# Side-chain substitutions in a minibinder for glucosyl-3-phosphoglycerate phosphatase

The target was a bacterial glucosyl-3-phosphoglycerate phosphatase, possibly a single domain of it.

Target sequence: MVSLKQKEFYFIRHGQTDHNCGKIEGEHLDIPLNKKGRSQAIAIEPLVTNLPLLLVWSSPLKRAKETADILLHKLSLERVETVEFSECTVAIWEKMREGERAESIESFLQTVTMGLERVLTEKGPSLIIAHGGIYFAICKILGIPTDGIIDNCVPVRFYFDKKEYLWQIGDCT

Starting 81-residue minibinder: MDEELREILEEFAKLDSAEEKLAFLKRLLRSPKYSPELKKYLSELFDSFEFYAKYGGLSEEDAIKSFVRRFERYVRLVRRR

Co-folded model of the target and the binder:
Amino acid sequence: MVSLKQKEFYFIRHGQTDHNCGKIEGEHLDIPLNKKGRSQAIAIEPLVTNLPLLLVWSSPLKRAKETADILLHKLSLERVETVEFSECTVAIWEKMREGERAESIESFLQTVTMGLERVLTEKGPSLIIAHGGIYFAICKILGIPTDGIIDNCVPVRFYFDKKEYLWQIGDCT
Amino acid sequence: MDEELREILEEFAKLDSAEEKLAFLKRLLRSPKYSPELKKYLSELFDSFEFYAKYGGLSEEDAIKSFVRRFERYVRLVRRR
């Protein structure tokens, strides 16, 4: 049923928010980018412009959409708001980091898998703009061992290495 | 540097199939003999394998082979250090 095609794609974790730097606390807030987060996105815009992108998939959360607005304002690329790439709860994040198994984690990973299948079925290469929990989930889904840590606005290339027959992570430069 | 990877490679050389290698690595995770660093990597690897086998669109056989190749890659990278 689910079939993940072996096509490369790119991923960017949204720019920094006040929650990310500890200025505010709370779960489930739709927090916008802070000043540093906007600067982060602006700084990588030239790199993103040079990627061979055909389609962009964005989390519907404000911080991801604002990152997309900054990165893509000079580009005429189709954007797909993708609810499957909404961030997980802190509880799910912590359990994933600890290697725990829970129905909530399975449900989250199943949802992300549905989004990733769409990305890999459509024209590409695609860019996904989302969250740390989504990055970690994608790595699990693609069999990439990781501690799940990714910096804000640092582009990551996912590709299938045909020589090693493994999904790999690379930089975009 | 720990000699545990050398011991593991020696045991790997005795095994004929990816399935046997997978079973061996599962036993390492449960053993008190091996370093926390190796066990952390193995835990991450097994975690990714379970989800990759389920969601990655591969046969079970191909998923097991990818798991073994990832461990072999890890060993190569650690030995370069």
């Amino acid at each position: 049923m689910v079939s993940l095609k072996q096509k490369e794609f790119y991923f960017i974790r949204h720019g920094q928010t006040d929650h990310n730097c500890g200025k505010i606390e709370g779960e489930h807030l739709d927090i916008p980018l802070n000043k540093k987060g906007r600067s982060q996105a602006i700084a990588i815009e030239p790199l993103v412009t040079n990627l061979p992108l055909l389609l962009v998939w964005s989390s519907p959360l404000k911080r991801a959409k604002e990152t997309a607005d900054i990165l893509l304002h000079k580009l005429s690329l189709e954007r797909v708001e993708t609810v499957e790439f909404s961030e997980c709860t802190v509880a799910i994040w912590e359990k994933m980091r600890e290697g725990e198994r829970a129905e909530s984690i399975e449900s989250f990973l199943q949802t992300v898998t549905m989004g990733l299948e769409r990305v890999l079925t459509e024209k590409g290469p695609s860019l996904i703009i989302a969250h740390g929990g989504i990055y970690f989930a994608i790595c699990k889904i693609l069999g990439i061992p990781t501690d799940g840590i990714i910096d804000n606005c640092v582009p990551v290339r996912f590709y299938f290495d045909k020589k090693e027959y493994l999904w790999q992570i690379g930089d975009c430069t | 540097m720990d000699e545990e990877l050398r011991e593991i490679l020696e045991e790997f050389a005795k095994l004929d199939s990816a399935e046997e290698k997978l079973a061996f690595l599962k036993r390492l995770l449960r053993s008190p003999k091996y370093s926390p660093e190796l066990k952390k990597y193995l835990s991450e690897l097994f975690d990714s394998f379970e989800f990759y086998a389920k969601y990655g669109g591969l046969s079970e056989e191909d998923a097991i082979k990818s798991f073994v190749r990832r461990f072999e890659r890890y060993v190569r990278l650690v030995r370069r250090r």

The site comprised the target's helical residues from Ile105 to Thr113 and Lys140 to Leu142, the loop from Gly143 to Asp147, and the strand from Tyr165 to Gln168, with charged Arg101 and Glu164 in nearby loops. The binder faced it with helices 3 and 4.

All structures and outcomes here were computed, not measured. Each mutant was built on the incumbent, the best design so far, and replaced it only by improving on it. Substituted residues are always the binder's.

## Glu44→Phe and Glu50→Tyr

On helix 3, Glu44 lay against target Thr146 and Glu50 formed a salt bridge with target Arg101. The modelled interface improved, and both substitutions were kept. Phe44 covered target Pro145, Thr146 and Asp147, while Tyr50 rested on Arg101 and hydrogen-bonded to target Glu106. The rings probably buried more surface, though their contributions were not separated.

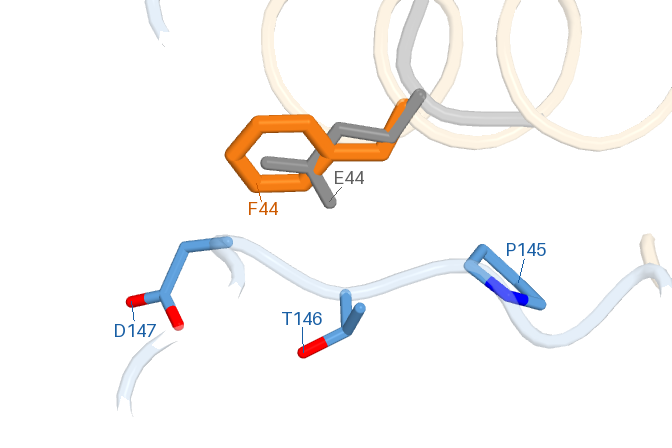
Glu44→Phe beside target Pro145, Thr146 and Asp147, with the old side chain gray, the new one orange and target residues blue. Only one of the repeated predictions is pictured each time, with dashes for its possible hydrogen bonds; the text goes by what most predictions agree on, which may be fewer bonds.

## Tyr55→Phe

Tyr55, on helix 3, hydrogen-bonded to target Glu106 and touched Leu109, Gln110 and Ile141. The modelled interface deteriorated sharply, with no reliable placement for the binder. Phenylalanine lacks the hydroxyl, but whether that caused the collapse was unclear.

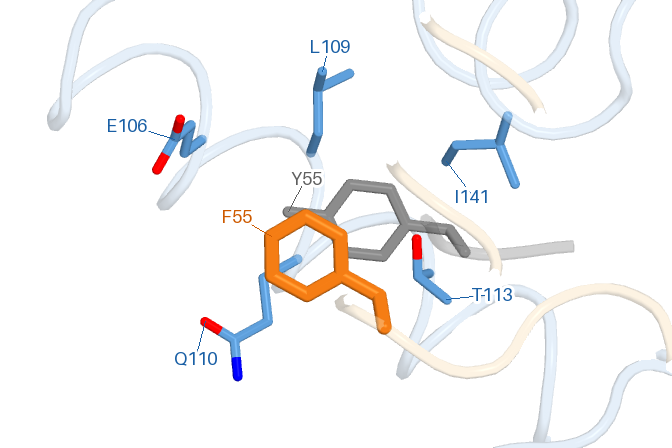
Tyr55→Phe with target Glu106, Leu109, Gln110 and Ile141.

## Leu28→Val

Leu28, in helix 2, had no stable contact with the target. Valine improved the modelled interface and joined the incumbent. It made no stable contact either, and binder Arg69 lost its hydrogen bond to the target's Glu164 backbone, so the contacts left the gain unexplained.

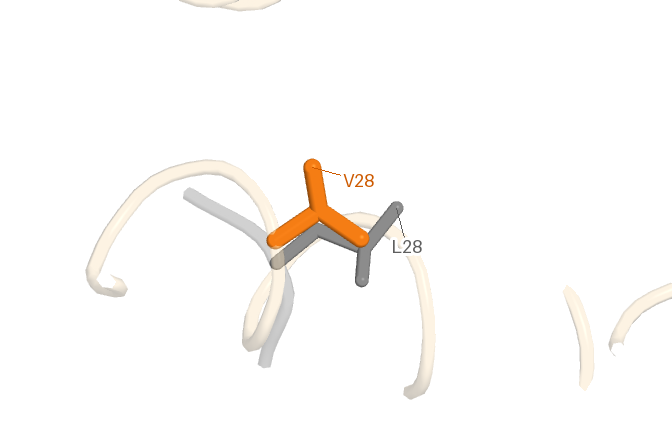
Leu28→Val, with no target residue close enough to draw.

## Phe46→Glu and Arg70→Ala

Phe46 grazed target Arg101. Arg70, on helix 4, hydrogen-bonded to the backbone of target Gly143 and Trp167 and lay along Ile144, Pro145 and Leu166. The modelled interface deteriorated severely, leaving the binder's position uncertain. Alanine cannot replace those bonds, although a charge at 46 may also have disturbed the binder.

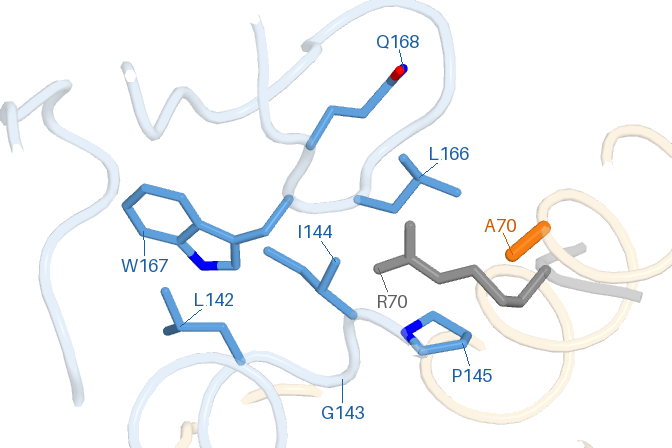
Arg70→Ala near target Gly143, Pro145, Leu166 and Trp167.

## Arg73→Lys

Arg73, on helix 4, formed a salt bridge with target Glu164. With lysine, the modelled interface deteriorated. The bridge disappeared and Lys73 only brushed target Leu166 and Gln168, apparently offering little in exchange.

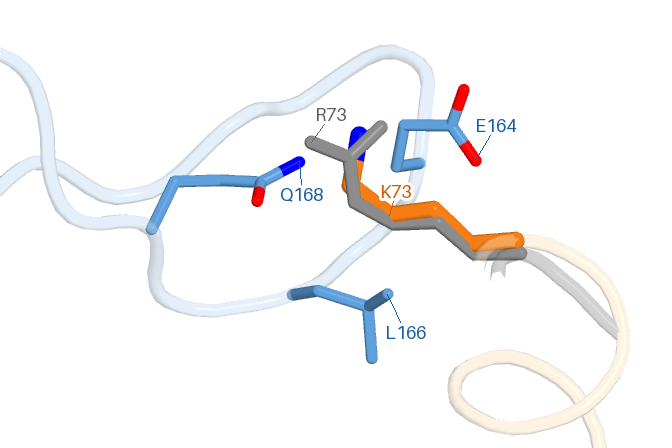
Arg73→Lys with target Glu164, Leu166 and Gln168.

## Ser48→Ile, Lys54→Tyr and Gly57→Phe

Ser48 sat against target Gly143, Lys54 paired with target Glu106, and the loop residue Gly57 skimmed target Met1 and Val2. This mutant's modelled interface deteriorated greatly, and no dependable complex emerged. Crowding at the small residues or loss of the salt bridge could have been responsible.

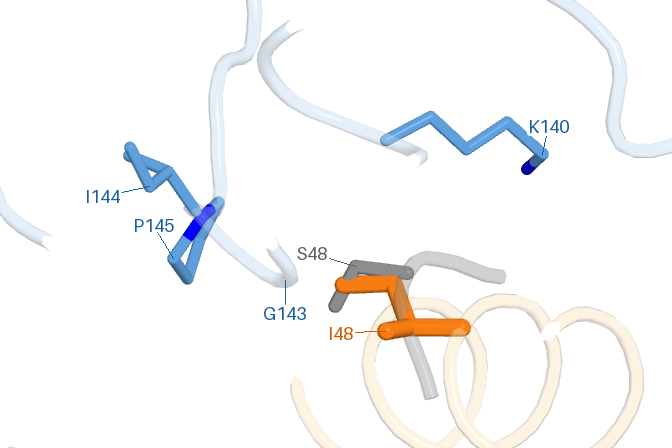
Ser48→Ile beside target Lys140, Gly143, Ile144 and Pro145.

## Tyr50→Ile and Tyr55→Arg

Both tyrosines hydrogen-bonded to target Glu106; Tyr50 also touched Arg101, and Tyr55 the patch around Leu109 and Ile141. A steep deterioration of the modelled interface followed, without a trustworthy arrangement. Removing both rings and bringing a charge to a largely nonpolar patch were plausible causes.

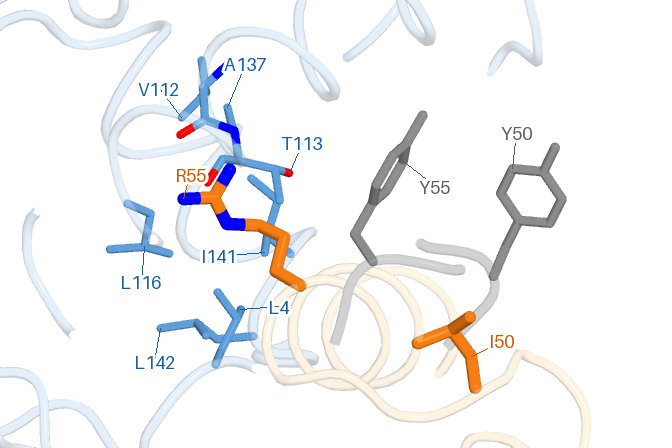
Tyr55→Arg and Tyr50→Ile, laid onto the earlier design's pose, with target residues including Leu4, Thr113 and Ile141.

## Ser48→Leu

Ser48 met the target loop at Gly143. Leucine made the modelled interface deteriorate drastically, and the binder could not be placed with confidence. Glycine lets a partner approach the backbone closely, so there was probably no room for a bulky side chain, consistent with the Ile48 mutant.

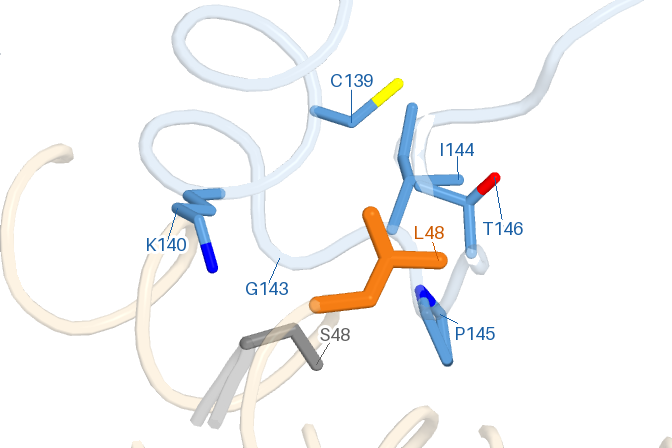
Ser48→Leu, laid onto the earlier design's pose, near target Lys140, Gly143 and Pro145.

## Phe51→Met

Phe51, on helix 3, nestled against target Ile105, Leu109 and Lys140. The modelled interface deteriorated heavily and the docking became uncertain. Methionine is also hydrophobic, so this surface seemed to need the ring's broad, rigid shape.

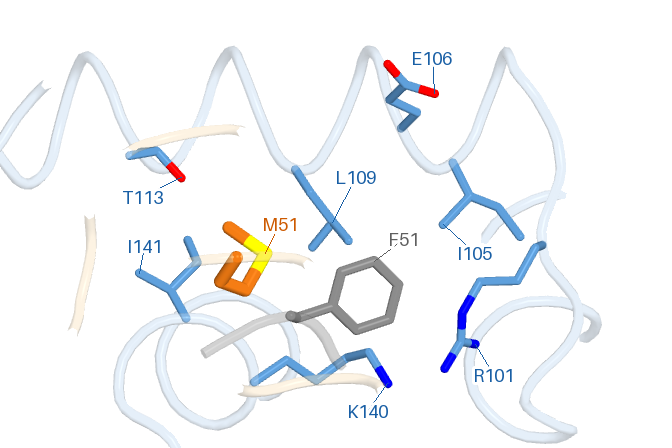
Phe51→Met with target Ile105, Leu109 and Lys140.

## Tyr55→Leu

Tyr55 bonded to target Glu106 and spanned Leu109, Gln110, Thr113 and Ile141. Shortening it to leucine brought a large deterioration in the modelled interface and no credible complex. A branched aliphatic group probably could not cover the patch as a ring did.

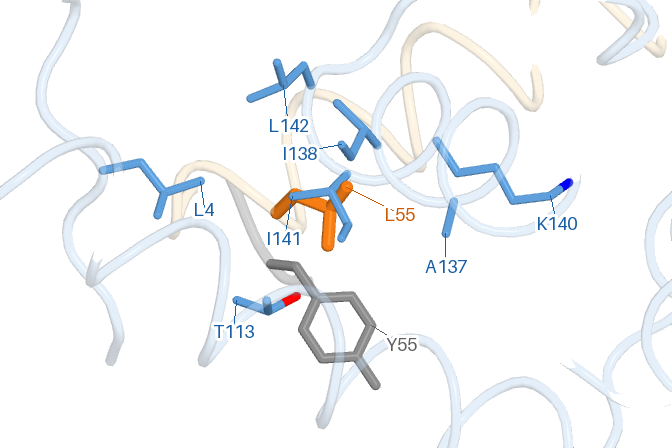
Tyr55→Leu, laid onto the earlier design's pose, near target Leu4, Thr113 and Ile141.

## Phe51→Leu and Gly56→Lys

Phe51 contacted target Ile105, Leu109 and Lys140, while Gly56, in the following loop, lightly touched target Leu4 and Ile141. The modelled interface deteriorated badly, with the binder's position unresolved. Losing the ring may have sufficed, as with methionine, but lysine could also have crowded the loop.

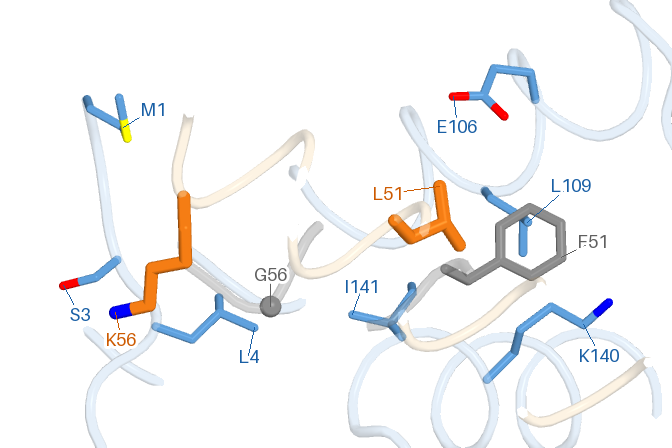
Phe51→Leu and Gly56→Lys near target Leu4, Leu109, Lys140 and Ile141.

## Lys54→Arg and Arg70→Lys

Lys54 bridged to target Glu106, and Arg70 bonded to the backbone of target Gly143 and Trp167. Although both charges were preserved, the modelled interface deteriorated sharply and no convincing placement remained. Lysine may have lacked the guanidinium's ability to link separate backbone groups, but Arg54 could have contributed.

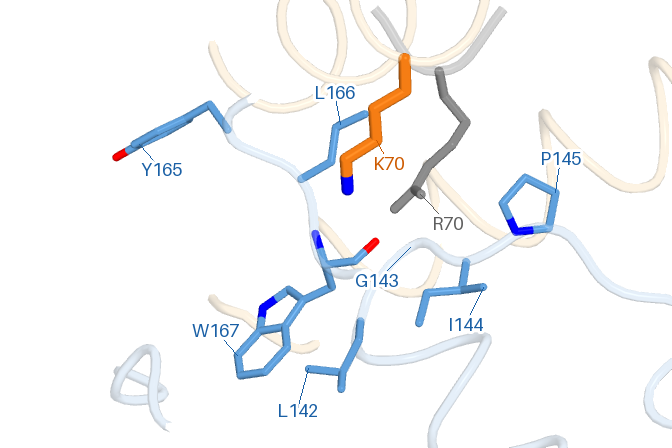
Arg70→Lys, laid onto the earlier design's pose, near target Gly143, Leu166 and Trp167.

## Ser66→Arg

Ser66, on helix 4, just reached target Leu166. Arginine caused the modelled interface to deteriorate. It hydrogen-bonded to target Tyr165 and leaned on Leu166, and binder Leu45 gained contact with target Pro145. However, binder Tyr52 and Tyr55 lost target Trp167 and Thr113 respectively, suggesting that the new contacts displaced helix 3.

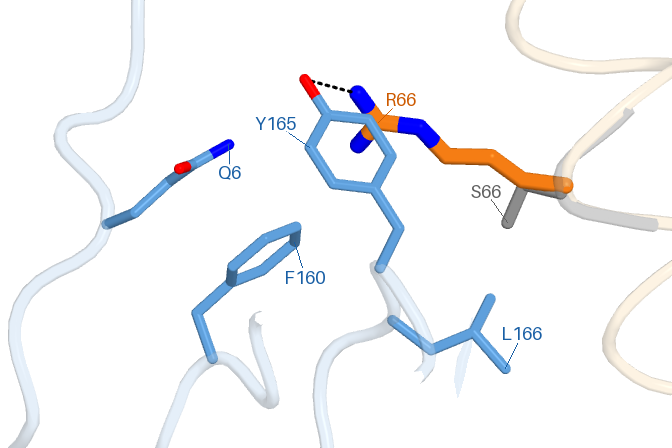
Ser66→Arg with target Gln6, Phe160, Tyr165 and Leu166.

## Phe51→Met, Arg73→Gly and Arg76→Leu

Phe51 rested on target Ile105, Leu109 and Lys140, and both arginines formed salt bridges with target Glu164. The modelled interface deteriorated severely, yielding no reliable complex. Met51 had done this alone, so the result said little about the arginines.

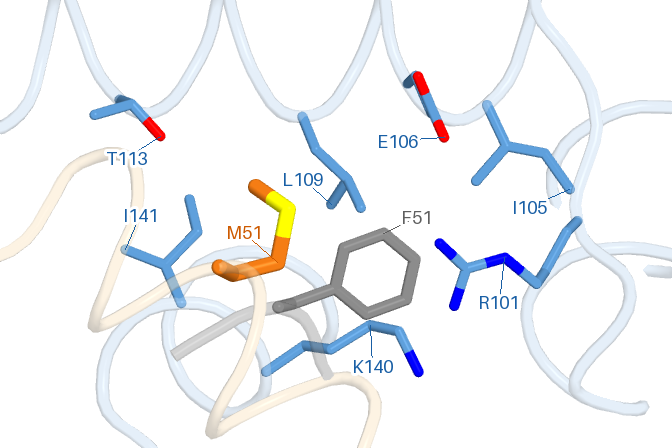
Phe51→Met near target Ile105, Leu109, Lys140 and Ile141.

## Tyr55→Phe in the Val28 background

Tyr55 still hydrogen-bonded to target Glu106 and covered the patch from Leu109 to Ile141. This time the modelled interface improved, and Phe55 was carried forward. The ring packed against target Glu106, Leu109, Gln110 and Ile141. Binder Arg69 regained its bond to the target's Glu164 backbone, while Arg73 lost its salt bridge.

The hydroxyl therefore appeared dispensable here. Only Val28 distinguished this mutant from the earlier Phe55 one, and the contacts did not explain the reversal.

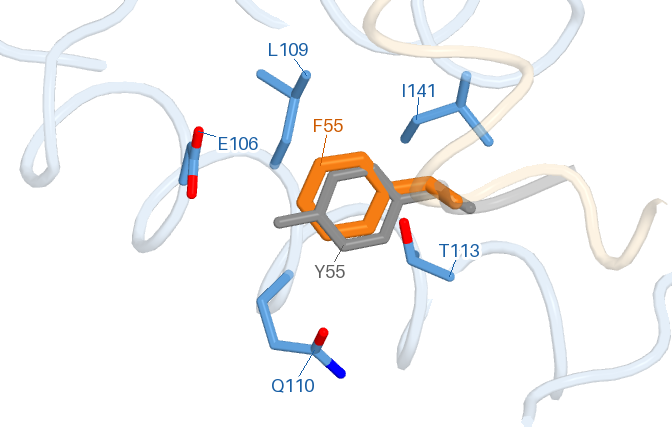
Tyr55→Phe among target Glu106, Leu109, Gln110, Thr113 and Ile141.

## Gly56→Ala

Gly56 made glancing contact with target Leu4 and Ile141. Adding a methyl group made the modelled interface deteriorate greatly. Ala56 only skimmed those residues and target Val2 and Ser3, while binder Arg70 lost a hydrogen bond to target Gln168. The loop may have settled less favorably, though these small shifts hardly accounted for the drop.

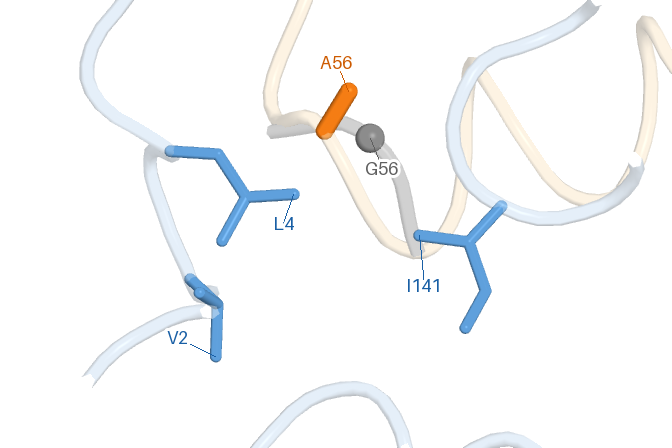
Gly56→Ala beside target Val2, Leu4 and Ile141.

## Gly56→Ala, Leu58→Val and Arg73→Tyr

Gly56 grazed target Leu4 and Ile141, the loop residue Leu58 had no lasting target contact, and Arg73 lay against target Glu164 and Gln168. The modelled interface improved greatly, and all three substitutions entered the incumbent.

Ala56 formed a backbone-to-backbone hydrogen bond with target Leu4, and Tyr73 spread across target Glu164, Leu166 and Gln168. Val58 stayed clear of the target. Binder Tyr52 lost contact with target Trp167, and Arg69 lost its Glu164 backbone bond. Since Ala56 alone had been harmful, Val58 may have reshaped the loop, or Tyr73 may have supplied the gain; neither was tested separately.

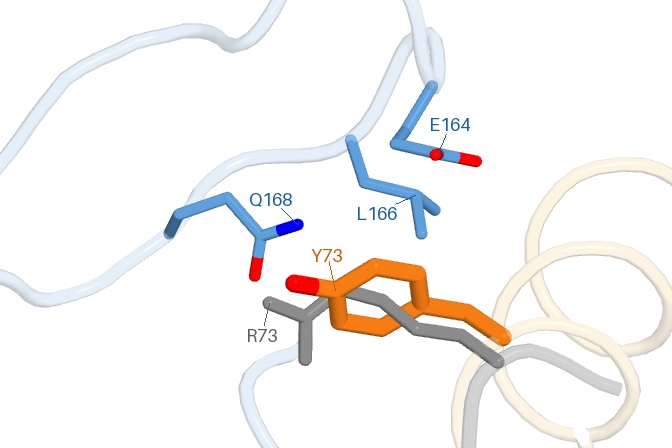
Arg73→Tyr against target Glu164, Leu166 and Gln168.

## Tyr52→Met

Tyr52, on helix 3, lay on target Leu142 and Gly143 and shared a backbone hydrogen bond with Lys140. The modelled interface deteriorated substantially. Met52 only brushed target Ile141, Leu142 and Gly143. Binder Phe44 moved from target Asp147 toward Phe136, Lys140 and Ile144, while Ser48 and Phe51 lost target Gly143 and Ile105 respectively. The tyrosine had probably held helix 3 in register.

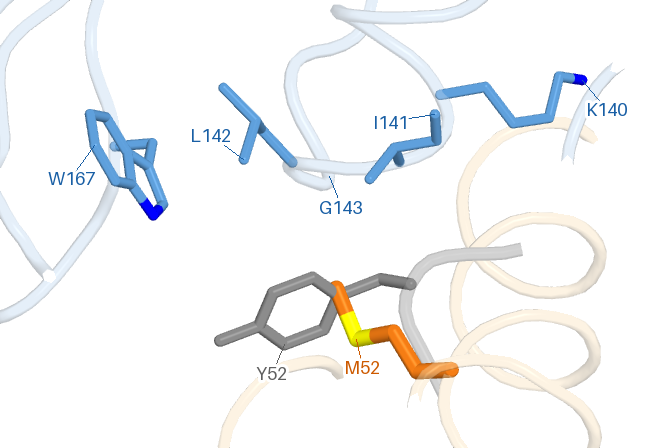
Tyr52→Met with target Lys140, Leu142, Gly143 and Trp167.

## The resulting design

The best design carried Leu28→Val, Glu44→Phe, Glu50→Tyr, Tyr55→Phe, Gly56→Ala, Leu58→Val and Arg73→Tyr. Its interface was confidently predicted and greatly improved over the start.

Final sequence: MDEELREILEEFAKLDSAEEKLAFLKRVLRSPKYSPELKKYLSFLFDSFYFYAKFAGVSEEDAIKSFVRRFEYYVRLVRRR

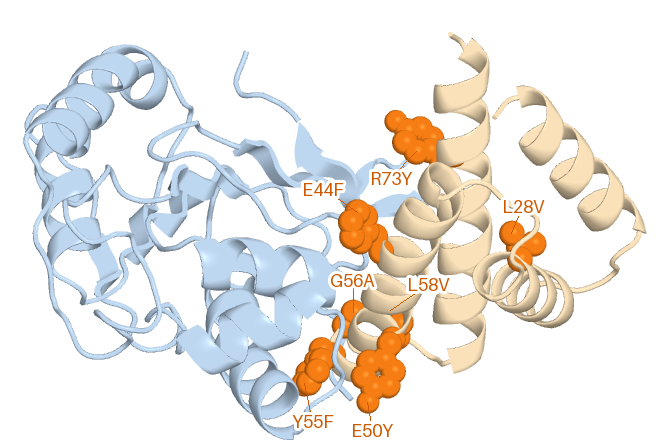
The final complex, with the target pale blue, the binder pale orange and side chains that differ from the start as orange spheres.

## What the predictions favor for this target

The predictions favored aromatic side chains on binder helix 3: Phe51 against target Ile105, Leu109 and Lys140, Tyr52 over Leu142 and Gly143, and a ring at 55 against Leu109 and Ile141. They also favored a small residue at 48 and retaining Arg70 to bond the target's Gly143 and Trp167 backbone, although Arg70 was never changed alone.

Phe44, Tyr50 and Tyr73 extended the modelled packing, but were supported only in combinations. Binder Asp47, Lys54 and Arg76 supplied salt bridges to target Lys140, Glu106 and Glu164 respectively.

The models disfavored aliphatic replacements at 51, 52 and 55, bulk at 48, arginine at 66 and lysine at 73. Phe55 and Ala56 helped or were tolerated only in certain backgrounds, so each is best carried over with its accompanying substitutions.